The target is a PemK-like protein from Trueperella. Its site combines a helix near the C-terminus, the tail beyond it, and a neighboring strand and loops.

Target sequence: MGAILDFLLDVFFTDDVVEGLFQRFRRAKPAKGPKKIGAYDDGAGSLITGQIVEARLKGHGKTKALVLDPHAVSLVALTDHPGPGAFELASLAATKVGRLYALPSVVYKASDSMCKPIRGQKRLPKADFERVVELIPN

The binder is a nanobody, numbered sequentially rather than by an antibody scheme, and starts as: QVQLVEYGGGSVQAGGYLRLSCVASGSIFLKLNMGWYRQAPGKERELVASINVLFEREYADSVKGRFTISRDNAKNTVYLQMNSLKPEDTAVYYCAASPFRDPDLLYWGQGTQVTVSS

At the outset, binder K31 hydrogen-bonds to target N138 and the backbone of E134 and I136. Binder L54, E56, F100 and R101 meet the helix, while F55 and N73 meet target D69. All structures and outcomes here are predictions from a model, and none has been checked by experiment.

What happens with I28N, R57T and D104E, given that I28 only grazes the target's tail and the other two make no steady contact? The mutant ranks higher, and all three replacements are kept. In a shifted pose, N28 hydrogen-bonds to the backbone of target P137 and rests against N138, while E104 reaches target G2. An amide probably suits the tail's backbone, though its contribution is not isolated.

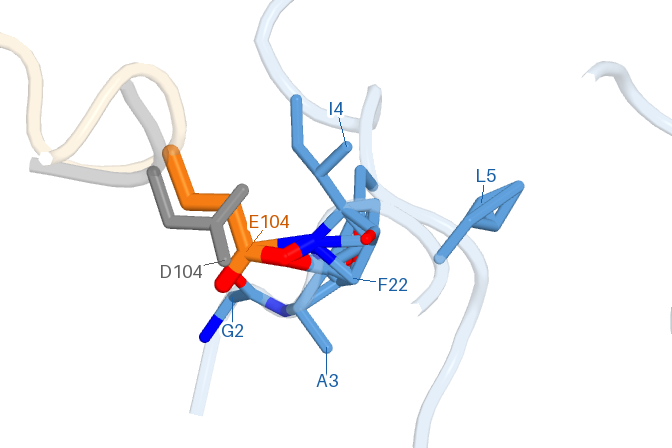
D104E near target G2, I4 and F22, with the old side chain gray, the new one orange and target residues blue. Only one of the repeated predictions is pictured each time, with dashes for its possible hydrogen bonds; a bond that most other predictions lack is treated as absent in the text.

How do N28Y and L54M fare, when N28 holds the tail and L54 lies against target K126, F129 and E130? They come out far behind in the prediction. Y28 touches the tail without the hydrogen bond, and M54 trades target E130 for T49. Either loss could matter.

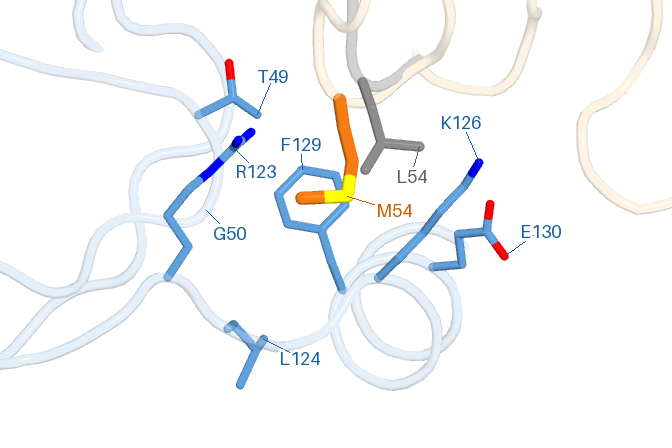
L54M beside target T49, K126, F129 and E130.

F55 covers target D69, P70 and H71, and P103 brushes target I4, so what follows from F55K and P103M? Predicted binding is sharply reduced, and no reliable pose emerges. Lysine is probably a poor substitute for a ring lying against proline and histidine, although P103M may contribute.

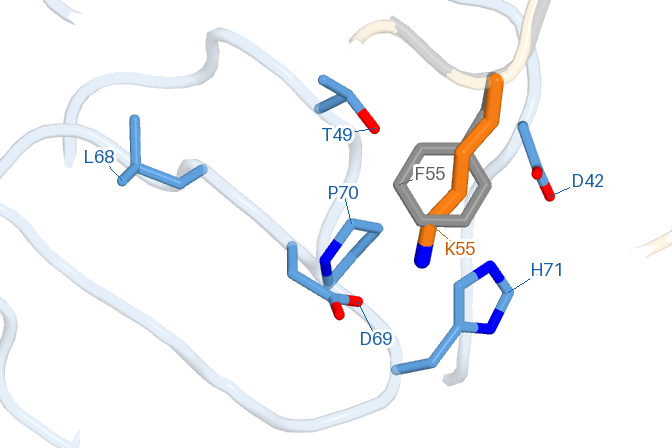
F55K overlaid on the earlier pose, near target D69, P70 and H71.

What if L54M, on the helix, comes with R101Y, where arginine forms a salt bridge with target E134? This mutant ranks far lower. Y101 hardly reaches E134, and M54 again leaves target E130. The repetition casts suspicion on methionine, which may fit less snugly than branched leucine.

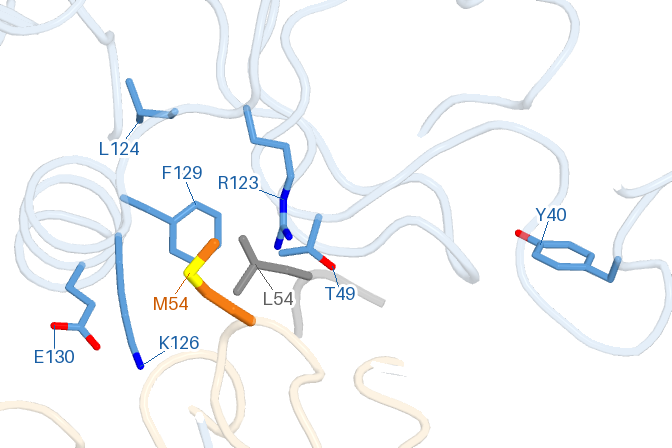
L54M among target T49, R123, K126 and F129.

Where do L54I, F55K and L106Y lead, altering the helix contact, the ring on target P70 and a faint touch on target F25? The combination is computed to be highly unfavorable. The binder cannot be placed with confidence, as in the earlier F55K mutant, which suggests that the ring matters.

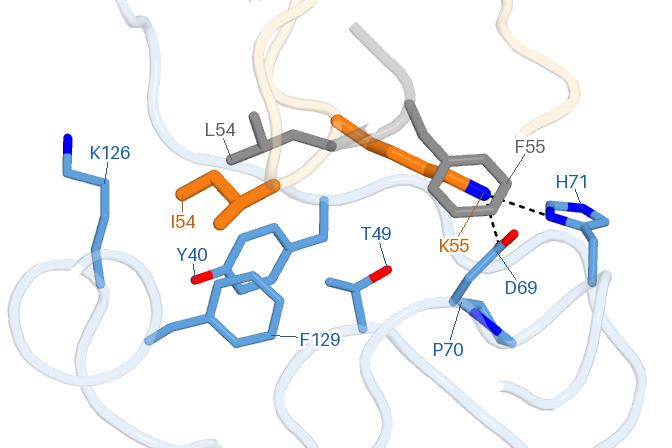
L54I and F55K with target P70, H71, K126 and F129.

F100 lies across target E130, V133 and E134, and R101 pairs with E134; what do F100V and R101S do? Predicted binding is improved, and this becomes the best design so far. V100 still meets both glutamates, S101 only skims E134, and binder V53 gains target F129. Smaller CDR3 side chains may let the binder settle better against the helix, even without the salt bridge.

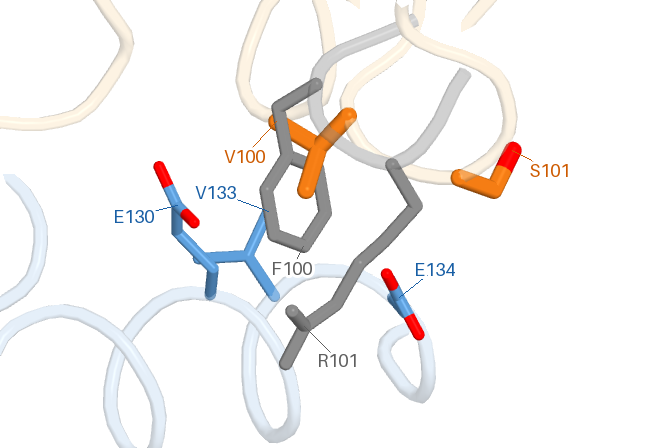
F100V and R101S facing target E130, V133 and E134.

What comes of L30F and F55L, where L30 touches target I136 and F55 spans target D69 to H71? The pair ranks much lower. F30 moves to target D69 and S74, L55 keeps only P70, and binder N73 loses its packing against D69. The new ring may intrude there, while leucine covers less of the loop.

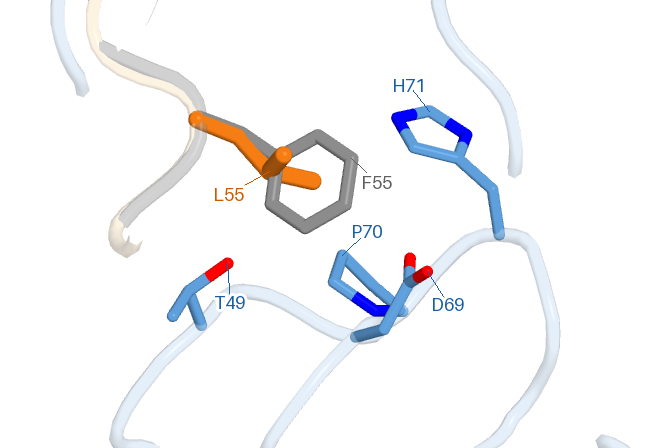
F55L near target T49, D69, P70 and H71.

And L30I with S98K and D102E, where only L30 has a steady partner, target I136? Predicted binding is essentially unchanged, so the mutant is set aside. I30 switches to target L68 and K98 reaches target F7 and L8, but V53 leaves target F129. Gains and losses may cancel.

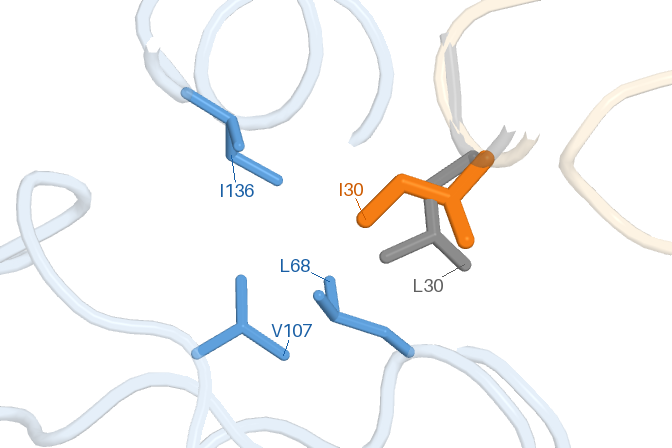
L30I among target L68, V107 and I136.

V53 and L54 both touch target F129, so how does the helix receive V53W and L54W? The mutant falls far behind in the prediction. W53 spans target K126, F129 and E130, W54 spreads to target T49, G50 and R123, and binder V100 loses E130. The bulky rings probably displace the binder despite reaching more residues.

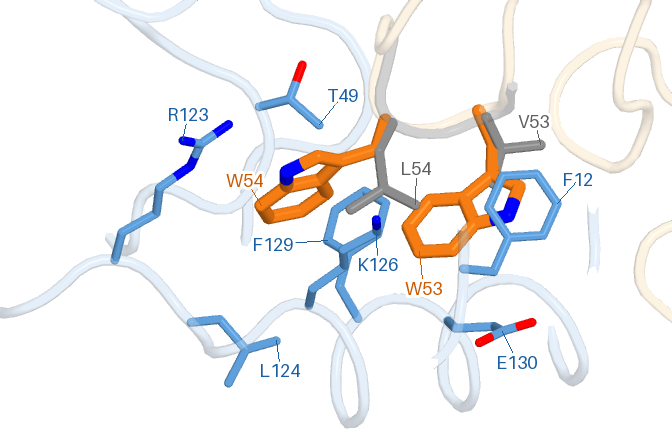
V53W and L54W around target R123, K126, F129 and E130.

What about N28I, L30I and V100P, where the first two hold the tail and V100 meets target E130 and E134? They are computed to be strongly unfavorable. I28 lacks the hydrogen bond, I30 moves to target L68, and P100 keeps only E130. Since L30I appeared in a neutral mutant, the other two are likelier causes.

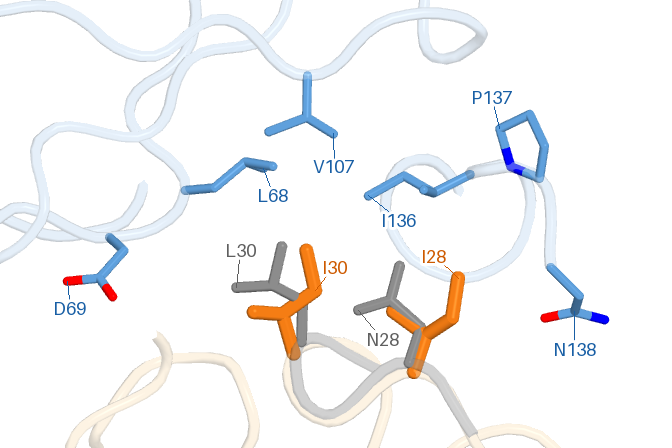
N28I and L30I near target L68, I136, P137 and N138.

N28 bonds to target P137, S101 grazes target E134, and E104 now has no steady partner; what happens on reverting them with N28I, S101R and E104D? The result ranks far lower. I28 scarcely meets the tail, and R101 touches E134 without a salt bridge. Both the missing hydrogen bond and the restored bulk may hurt.

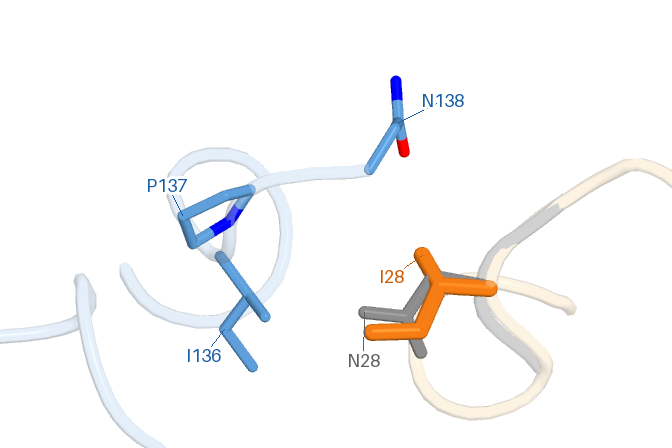
N28I beside target I136, P137 and N138.

How does F55W, over target D69 to H71, combine with V100F and S101R, both next to target E134? Predicted binding is greatly reduced. W55 exchanges D69 for target T49, and although R101 regains its salt bridge, V53 loses target F129. This fits a preference for small CDR3 residues, but tryptophan could also be responsible.

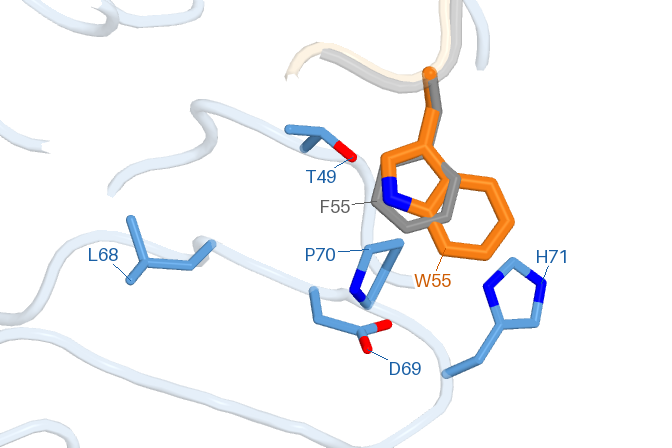
F55W with target T49, D69, P70 and H71.

What is the effect of L30V and S101R, at positions touching target I136 and brushing target E134? The prediction puts them far behind. V30 only grazes target V133, R101 hardly meets E134, and binder N73 loses its packing on target D69. Valine may be too short, and arginine seems to offer little in return.

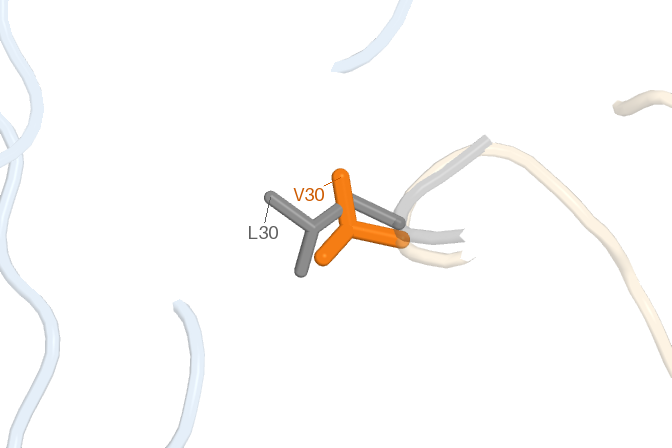
L30V, with no target residue close enough to be drawn.

L30 rests on target I136, while Y59 and L106 have no steady contact; how do L30I, Y59I and L106R rank? Higher, and all three are carried forward. I30 lies against target L68, and V100 adds target V133. Neither I59 nor R106 finds a steady partner, and an earlier mutant with the same L68 contact was neutral, so the contacts do not fully explain the gain.

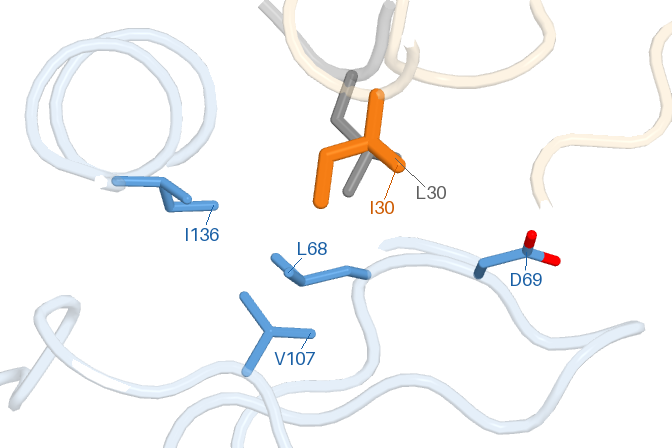
L30I near target L68, D69, V107 and I136.

What do L54H and V100N do to two residues that together cover the target helix from K126 to E134? They are computed to be very unfavorable. H54 swaps target E130 for T49, N100 barely reaches E130, and V53 loses target F129. Although charged, this helix face seems to prefer nonpolar partners, perhaps because its long side chains also offer carbon surface.

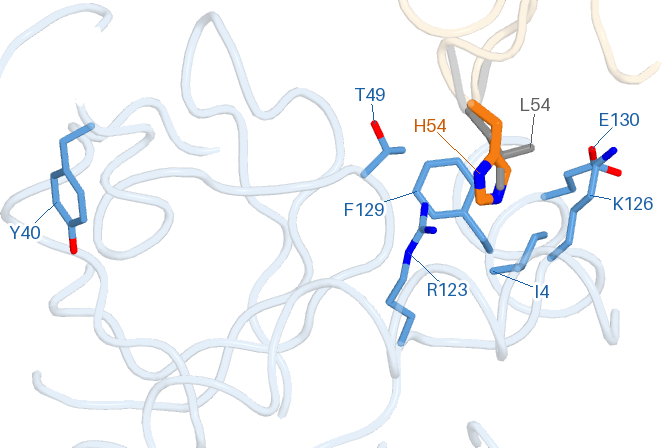
L54H among target T49, K126, F129 and E130.

I30, V53 and F55 sit on target L68, F129 and the P70 loop respectively, so what follows from I30R, V53I and F55G? The mutant ranks far lower and has no dependable pose. Glycine removes the ring and arginine brings charge to a nonpolar contact, either of which could unseat the binder.

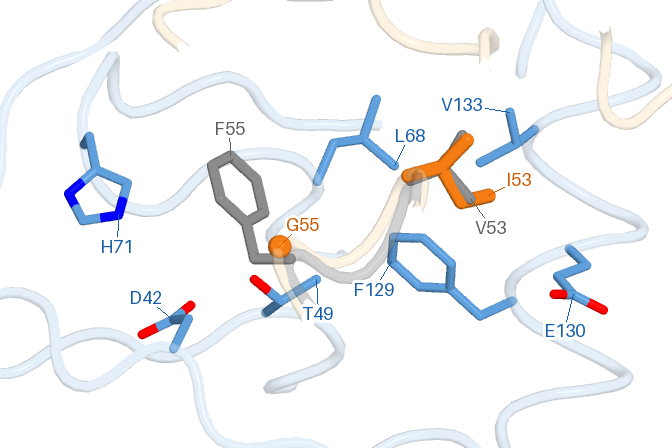
F55G and V53I overlaid on the earlier pose, near target T49, H71 and F129.

What results from N28D, F55D and E56H, which alter the bond to target P137, the ring on P70 and a salt bridge with target K126? Predicted binding is much reduced, with no convincing placement of the binder. Aspartate at 55 may repel target D69, and histidine is unlikely to replace the salt bridge.

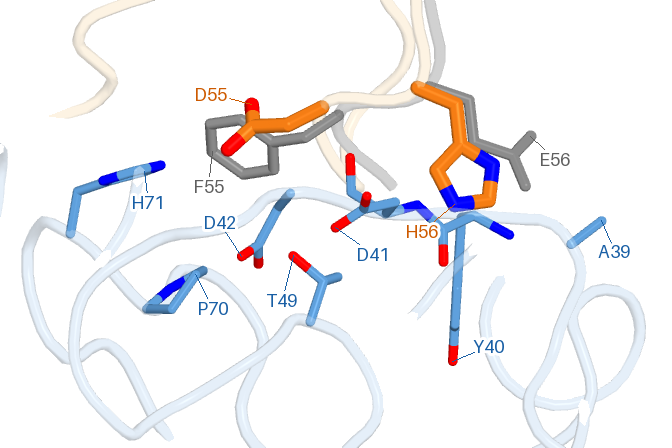
F55D and E56H overlaid on the earlier pose, near target D42, T49, P70 and H71.

N28 holds the tail, N52 brushes target K126, and S101 now rests on target E134; how do N28S, N52S and S101K fare? They come out far behind in the prediction. The binder adopts a different pose, in which S28 just touches target N138, S52 has no steady contact and K101 stays on E134. Serine may be too short to bond to the tail, though the changed pose blurs the cause.

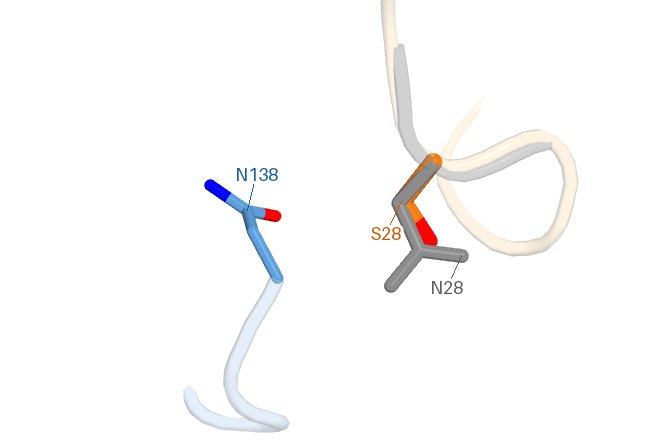
N28S beside target N138.

The best design overall carries I28N, L30I, R57T, Y59I, F100V, R101S, D104E and L106R. It ranks far higher than the start, and its interface is predicted with confidence.

Its sequence is: QVQLVEYGGGSVQAGGYLRLSCVASGSNFIKLNMGWYRQAPGKERELVASINVLFETEIADSVKGRFTISRDNAKNTVYLQMNSLKPEDTAVYYCAASPVSDPELRYWGQGTQVTVSS

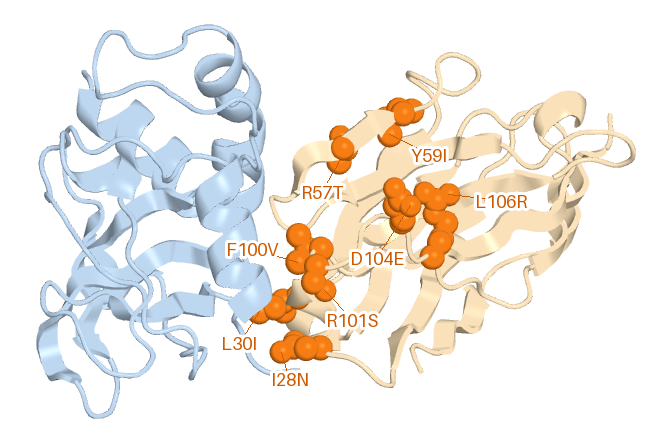
The final complex, with the target pale blue, the binder pale orange and side chains that differ from the start as orange spheres.

Against this target, the predictions favor hydrogen bonds to the tail from binder N28 and K31, with isoleucine or leucine at 30. On the helix they favor modest nonpolar side chains at binder 53, 54 and 100, a small residue at 101, and E56 paired with target K126. Over target D69, P70 and H71 they favor phenylalanine at 55, supported by binder N73. K31 and N73 are never varied, so their roles rest on contacts alone.

The predictions disfavor mutants that lose the hydrogen bond at 28, replace L54 or F55, or return bulk to 100 and 101, even when a salt bridge comes back. Because every mutant combines replacements, each of these preferences is an inference.